User: What chemical problem does this site pose for a binder?

Expert: The target, an HMA domain-containing protein from the Bacteroidota/Chlorobiota group, offers a mixed surface. Greasy helix side chains lie beside a strand with backbone groups available for hydrogen bonding, and acidic and basic residues sit nearby. A binder has to cover the nonpolar parts while accommodating the polar ones. All structures and binding effects here are model predictions, with no experiment behind them.

User: The target sequence is: MEVFVFKTNIYRLNHLEKLKPVINNHKGIQAWSVDLQDIDKVLRVEAELSSPAEIIHLVNKAGFYCEELPD

The starting nanobody is: QVQLQESGGGSVQPGGSLTLSCAASGYTYSIEAMGWFRQAPGKENEGVAAIRARDGSTTYADSVKGRFTISRDNAKDTVYLRMNSLKPEDTAIYYCASGRVSPRGRLMVQYWGQGTQVTVSS

Predicted starting complex, target first:
């Protein structure tokens, strides 16, 4: 189980509705949450994945900017 | 899974009051915080108020401090937003949200409701 953290441009609840089916269909992702108030609109993902690349791809496919945050 | 159901929205004149409710059901043991966001036409999504499950601590947007109060019914996994001294700029769809607490103490949204409309106009 790894935790990945991303900067995004997800800032509305209907953005979360667009992201939901894309992320929730991935078996390796266990949970996700977004700080809608943060300047970086931080997406936190709990996943059984070795790297963030698949998550970035899914978020980009849903139409949103996604960049891994260091740390 | 967690389901959230808002209620209590409506129309009120300026200076009036409303109380919104949000009932959580499902796997509510995972809830670290609950709160309210609002979305008005032409404005960014605004966090309004949040309450932590662990210690009951609360946070408020500056725009609502002194007018709104968030509270929780420990027995029912239900939170309330008591809104007093309502202004036209409080007009928005109000969404209940639940999720985790960030390292800085903010609500990280995992689940959200369908929204309830609050309209403040004369």
């Amino acid at each position: 189980m790894e935790v990945f953290v991303f900067k995004t441009n997800i800032y509305r609840l209907n953005h979360l509705e667009k992201l939901k089916p894309v992320i929730n269909n991935h078996k390796g992702i266990q949970a996700w949450s977004v700080d809608l108030q943060d300047i970086d609109k931080v997406l936190r993902v709990e996943a059984e994945l070795s790297s963030p690349a698949e998550i970035i791809h899914l978020v980009n496919k849903a139409g949103f900017y996604c960049e891994e945050l260091p740390d | 899974q967690v389901q959230l159901q808002e209620s209590g929205g409506g129309s009120v004149q300026p200076g009036g009051s409303l109380t919104l409710s949000c009932a959580a059901s499902g796997y509510t043991y995972s809830i670290e915080a609950m709160g309210w966001f609002r979305q008005a036409p032409g404005k960014e999504n605004e966090g309004v108020a949040a309450i932590r499950a662990r210690d009951g601590s609360t946070t408020y947007a500056d725009s609502v401090k002194g007018r709104f109060t968030i509270s929780r019914d420990n027995a029912k996994d239900t939170v309330y937003l008591r809104m007093n001294s309502l202004k036209p700029e409080d007009t928005a769809i109000y969404y209940c949200a639940s999720g985790r607490v960030s390292p800085r103490g903010r609500l990280m949204v995992q689940y959200w409701g369908q929204g309830t409309q609050v309209t403040v106009s004369s």

Numbering runs sequentially along each chain, without an antibody scheme. How do the two meet?

Expert: The binder's CDR3 lies along target Ser33, Val34 and Asp35 and reaches the loop carrying Gln37 and Asp38. Binder framework residues Phe37, Tyr95 and Trp112 cover parts of that loop and a neighboring helix. Each round makes a replacement in the binder and compares it with the reference, the best design so far.

User: Binder Tyr29, in CDR1, has no steady target contact. What is your verdict on Tyr29Ser: a help, a hindrance, or neither?

Expert: Neither, really, in the prediction, so the reference stays. Serine makes no steady contact either, which probably explains the tolerance. Elsewhere, binder Arg106 stops packing on target Asp35, at no evident cost.

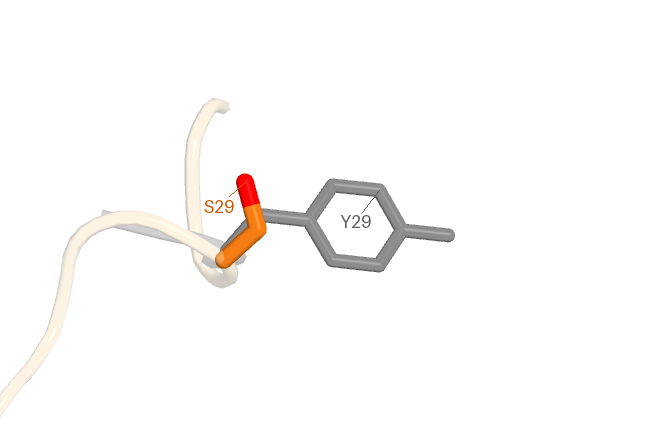
Tyr29Ser, with no target residue near enough to draw; close-ups show the old side chain in gray, the new in orange and target residues in blue. Throughout, dashed lines are the polar contacts of just the one model drawn; a bond that most other predictions lack is treated as absent in the text.

User: Leu107, in CDR3, only grazes target Val34 and Asp35. Tell me whether Leu107Gly gains or loses affinity.

Expert: It loses a great deal of predicted affinity, and the model cannot place the variant confidently. Such faint contacts do not explain that. Glycine frees the backbone, so it may loosen a loop shape that leucine supports.

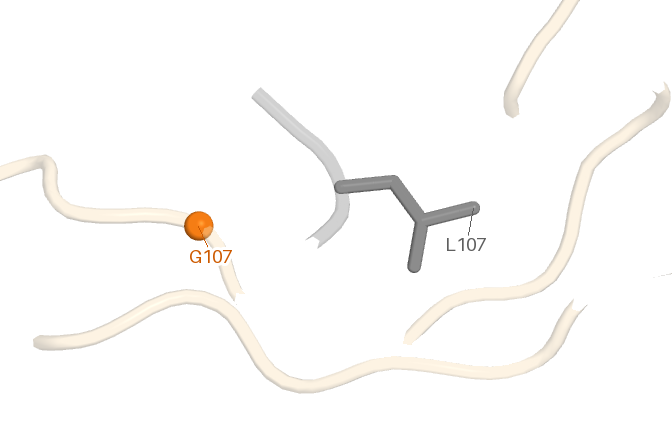
Leu107Gly on the reference pose, with no target residue near enough to draw.

User: Arg106, in CDR3, packs on target Asp35 and Gln37 and forms salt bridges with Asp35 and Asp38. Will the target be bound less tightly after Arg106Glu?

Expert: Yes, far less tightly, according to the model, and no reliable arrangement emerges. Glutamate would bring a negative charge toward two aspartates, so repulsion is the likely cause.

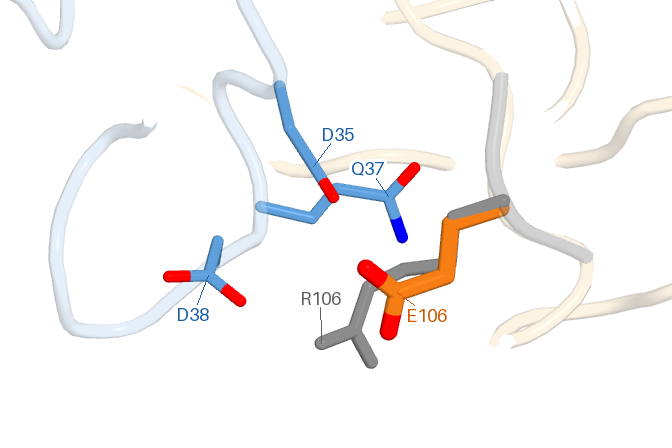
Arg106Glu on the reference pose, with target Asp35, Gln37 and Asp38.

User: Val101 is in CDR3 but makes no lasting contact with the target. Is Val101Ile a help, a hindrance, or neither?

Expert: Neither, as computed, and valine is kept. Isoleucine also stays clear of the target. A salt bridge appears between binder Arg104 and target Asp38, but brings no clear advantage.

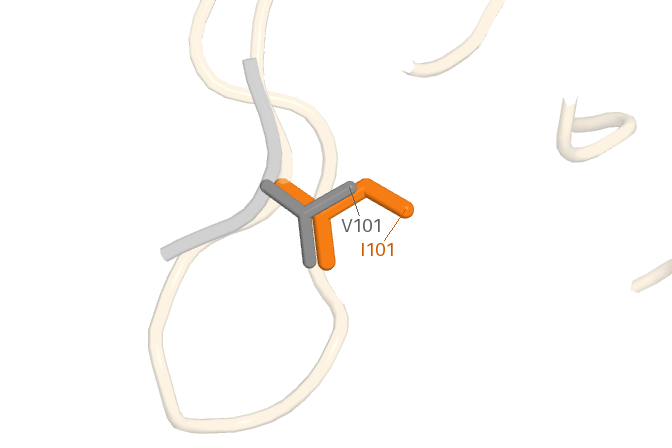
Val101Ile, with no target residue near enough to draw.

User: Ser102, in CDR3, just brushes target Asp35. Does Ser102Pro gain or lose affinity?

Expert: It is predicted to lose heavily, leaving the binding pose uncertain. Proline removes the hydroxyl, adds bulk and restricts the backbone, any of which could disturb the loop.

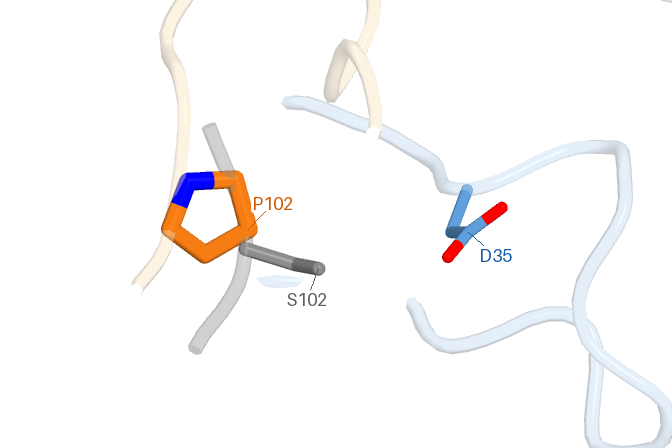
Ser102Pro, with target Asp35.

User: Val109, in CDR3, sits against target Leu16 and Leu36, and its backbone hydrogen-bonds to that of Val34. Is binding weaker after Val109Phe?

Expert: Yes, much weaker in the prediction, with no dependable pose. The patch is nonpolar, but a ring may be too large to fit while the two backbones stay paired.

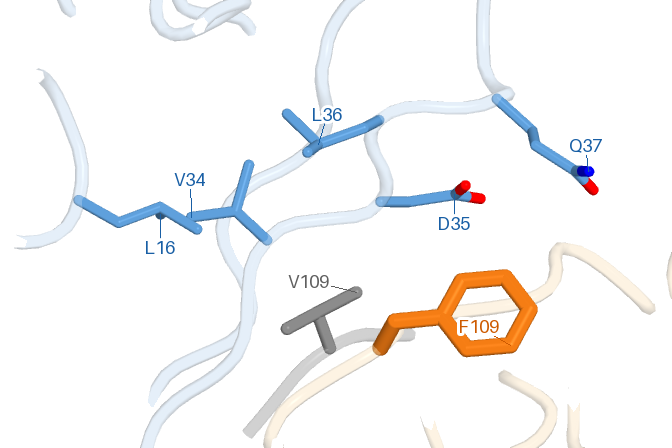
Val109Phe, with target Leu16, Val34, Asp35, Leu36 and Gln37.

User: Gln110, in CDR3, rests on target Ser33. What is your verdict on Gln110Ala?

Expert: A large predicted help, and this variant becomes the reference. Alanine still rests on Ser33, so the contacts alone do not explain the gain. Perhaps a methyl group lets the loop settle against the strand without having to accommodate a long polar side chain.

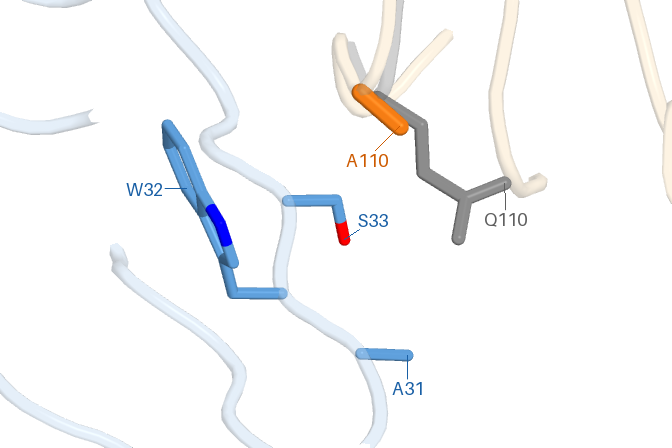
Gln110Ala, with target Ala31, Trp32 and Ser33.

User: Starting from that alanine against target Ser33, does Ala110Leu gain or lose affinity?

Expert: Predicted affinity falls sharply, and the model finds no convincing placement. Leucine is nonpolar like alanine but much bigger, which suggests that space is limited here.

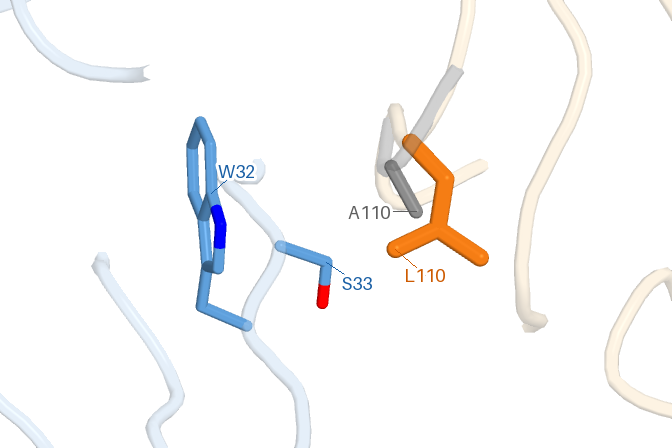
Ala110Leu, with target Trp32 and Ser33.

User: Ser102 still only skims target Asp35. Will the target be held less tightly after Ser102Val?

Expert: Yes, far less tightly, the model predicts. Valine skims Asp35 too, but binder Arg100 loses its salt bridge to target Glu46, and binder Arg106 no longer packs on Asp35. A branched, nonpolar group may shift the surrounding loop.

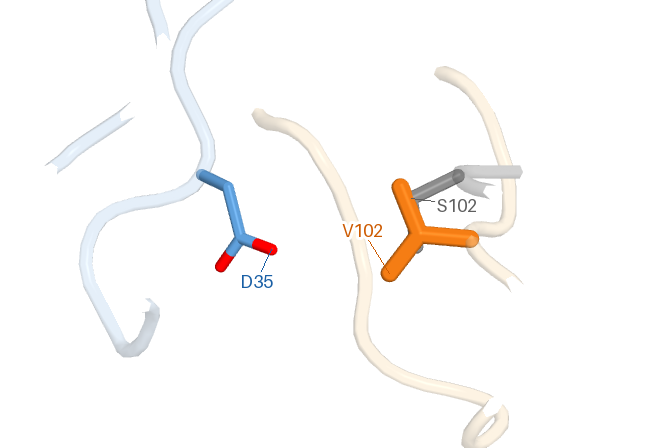
Ser102Val, with target Asp35.

User: Ala110 lies against target Ser33. Is Ala110Pro a help, a hindrance, or neither?

Expert: A severe hindrance in the prediction, with no trustworthy pose. Proline's ring adds bulk and constrains the backbone, plausibly upsetting the pairing between neighboring binder Val109 and target Val34.

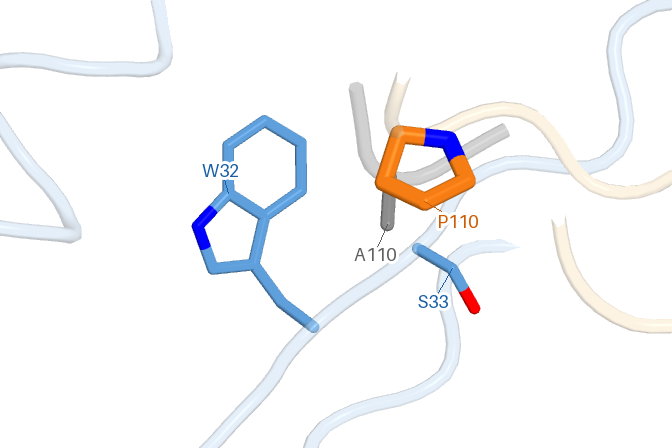
Ala110Pro, with target Trp32 and Ser33.

User: With Ala110 in place, Val109 touches target Leu16 and keeps its backbone bond to Val34. Does Val109Phe gain or lose affinity in this setting?

Expert: It again loses much of its computed affinity and cannot be placed with confidence. Shrinking the neighbor apparently makes no room for the ring.

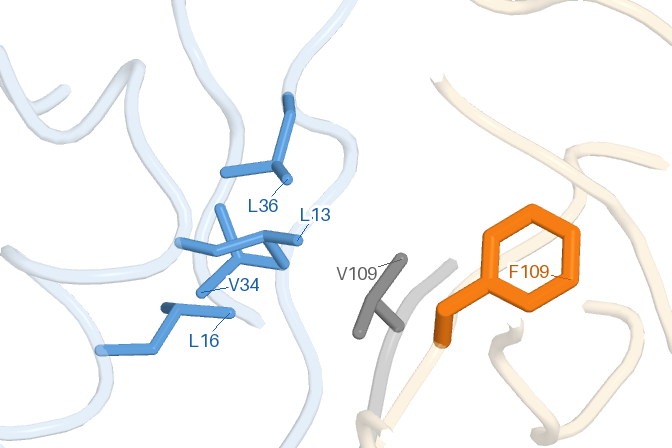
Val109Phe on the reference pose, with target Leu13, Leu16, Val34 and Leu36.

User: What about Ser102Tyr, replacing the serine that lightly touches target Asp35? Is binding weaker?

Expert: Yes, it is expected to be far weaker, and the pose is unresolved. Tyrosine has a hydroxyl, but at the end of a large ring. Together with proline and valine, this suggests that the position needs serine's small size, perhaps with its hydroxyl close to the backbone.

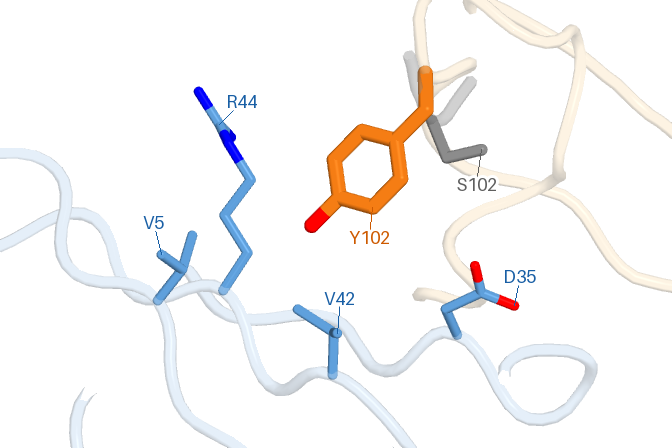
Ser102Tyr, with target Val5, Asp35, Val42 and Arg44.

User: In the current reference, Arg106 packs on target Asp35 and Gln37 without its earlier salt bridges. Your verdict on Arg106His?

Expert: A help, by the prediction, and the new reference carries both His106 and Ala110. Histidine keeps both packing contacts and adds a hydrogen bond to Asp35. It is often neutral, so a well-placed donor may matter more here than a full positive charge. Glutamate would offer neither.

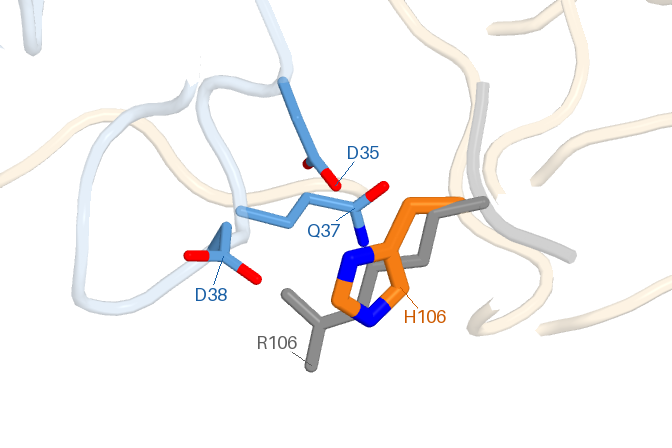
Arg106His, with target Asp35, Gln37 and Asp38.

User: Met108, in CDR3, spreads over target Ser33, Val34, Asp35 and Val42. Does Met108Leu gain or lose affinity?

Expert: It loses predicted affinity. Of those partners, leucine keeps only Asp35. Binder Arg100 also stops packing on target Arg44, although binder Leu107 gains a backbone hydrogen bond to target Gln37. The shorter, branched side chain probably cannot follow the surface as methionine does.

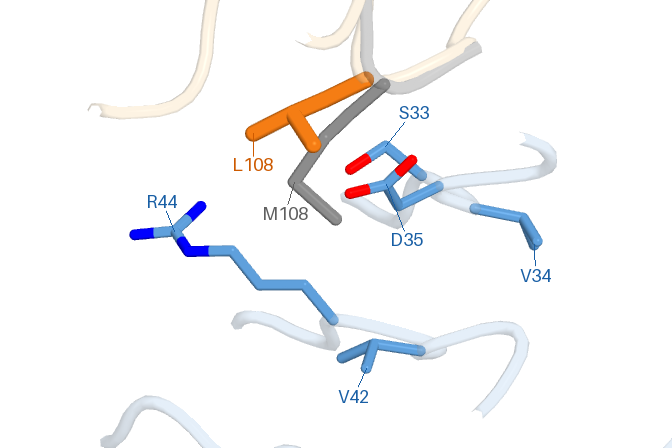
Met108Leu, with target Ser33, Val34, Asp35, Val42 and Arg44.

User: Ala110 now makes only glancing contact with target Trp32 and Ser33. Will the target be bound less tightly after Ala110Thr?

Expert: Yes, much less tightly in the model, even though threonine forms a hydrogen bond to the backbone of Trp32. Its extra bulk may cost more than that bond returns. Glutamine, leucine, proline and threonine are all larger than alanine, and all fare worse.

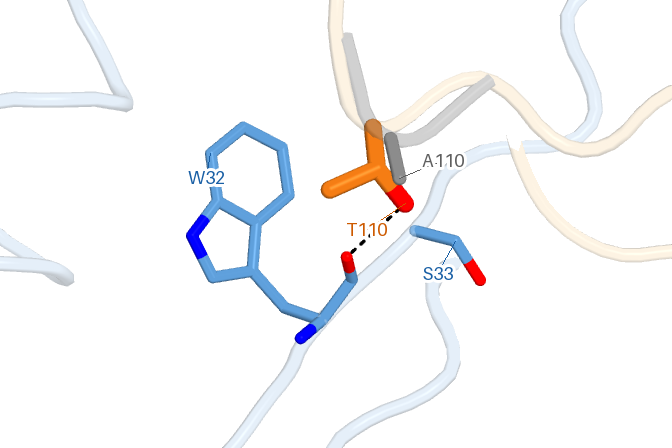
Ala110Thr, with target Trp32 and Ser33.

User: Met108 still covers target Ser33, Val34, Asp35 and Val42. Is Met108Phe a help, a hindrance, or neither?

Expert: A major hindrance, as modelled. Phenylalanine keeps all those partners and adds target Arg44, so lost contacts cannot explain it. A rigid ring may fit awkwardly where methionine's slender chain can bend.

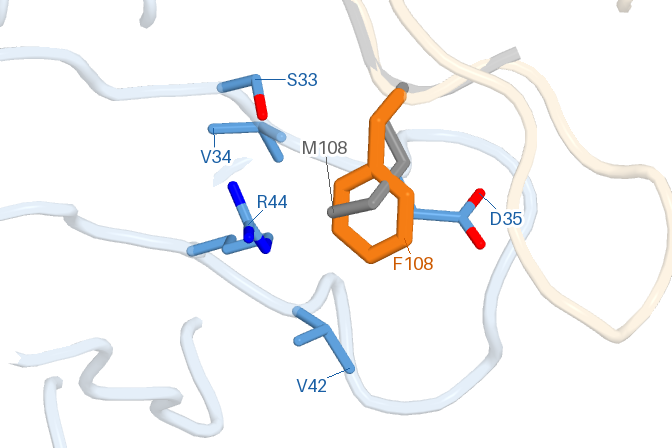
Met108Phe, with target Ser33, Val34, Asp35, Val42 and Arg44.

User: Val109 packs on target Leu16 and pairs with the backbone of Val34. Does Val109Leu gain or lose affinity?

Expert: It loses affinity in the prediction. The backbone bond survives, but the Leu16 contact goes. Binder Trp112 also loses its packing on target Lys20, while binder Asn45 comes to rest on target Leu36. As with phenylalanine, a side chain larger than valine seems to fit poorly.

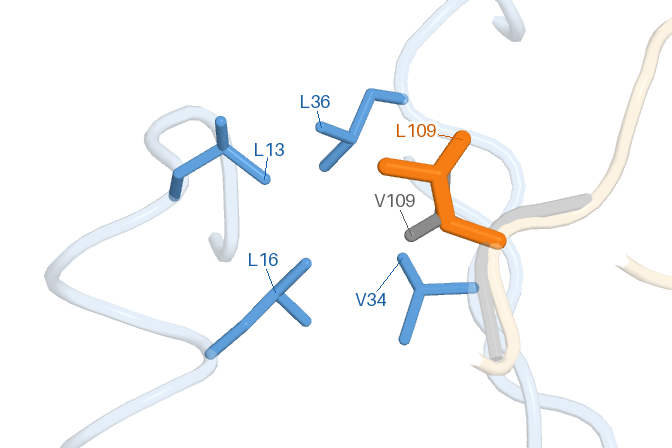
Val109Leu, with target Leu13, Leu16, Val34 and Leu36.

User: Which design comes out best overall?

Expert: The one carrying Arg106His/Gln110Ala. It is predicted to bind far better than the starting nanobody, and its modelled interface is confident.

Its sequence is: QVQLQESGGGSVQPGGSLTLSCAASGYTYSIEAMGWFRQAPGKENEGVAAIRARDGSTTYADSVKGRFTISRDNAKDTVYLRMNSLKPEDTAIYYCASGRVSPRGHLMVAYWGQGTQVTVSS

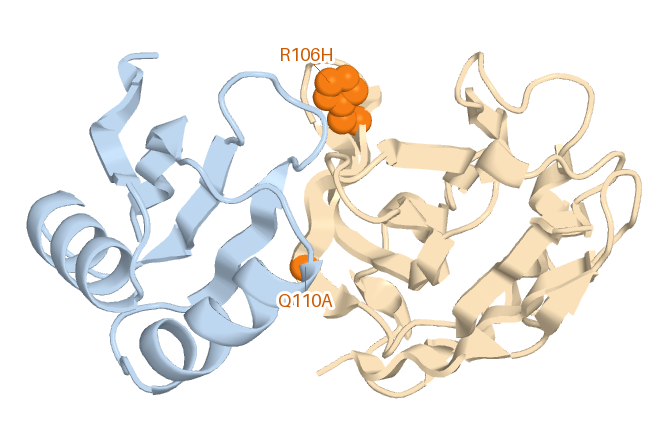
The final complex, with the target in pale blue, the binder in pale orange and the side chains that differ from the start as orange spheres.

User: What does this target want from a binder?

Expert: The predictions favor a CDR3 that fits closely along the target's strand. Binder position 109 does best with compact valine, which touches Leu16 while its backbone pairs with Val34. Position 108 favors flexible methionine across Ser33, Val34, Asp35 and Val42. Position 110 favors little alanine, and position 106 a hydrogen-bond donor, histidine, facing Asp35.

The binder's framework supplies much of the remaining interface, though these positions are not varied. Phe37 covers target Leu36 and Gln37, and Tyr95 covers Leu13. Trp112 lies against Leu13, Leu16, Glu17, Lys20 and Trp32, and hydrogen-bonds to Glu17.

The predictions also favor keeping binder Ser102 and Leu107, despite their slight contacts. They argue against negative charge at 106, glycine at 107, leucine or phenylalanine at 108, and extra bulk at 102, 109 or 110, even when it adds a hydrogen bond.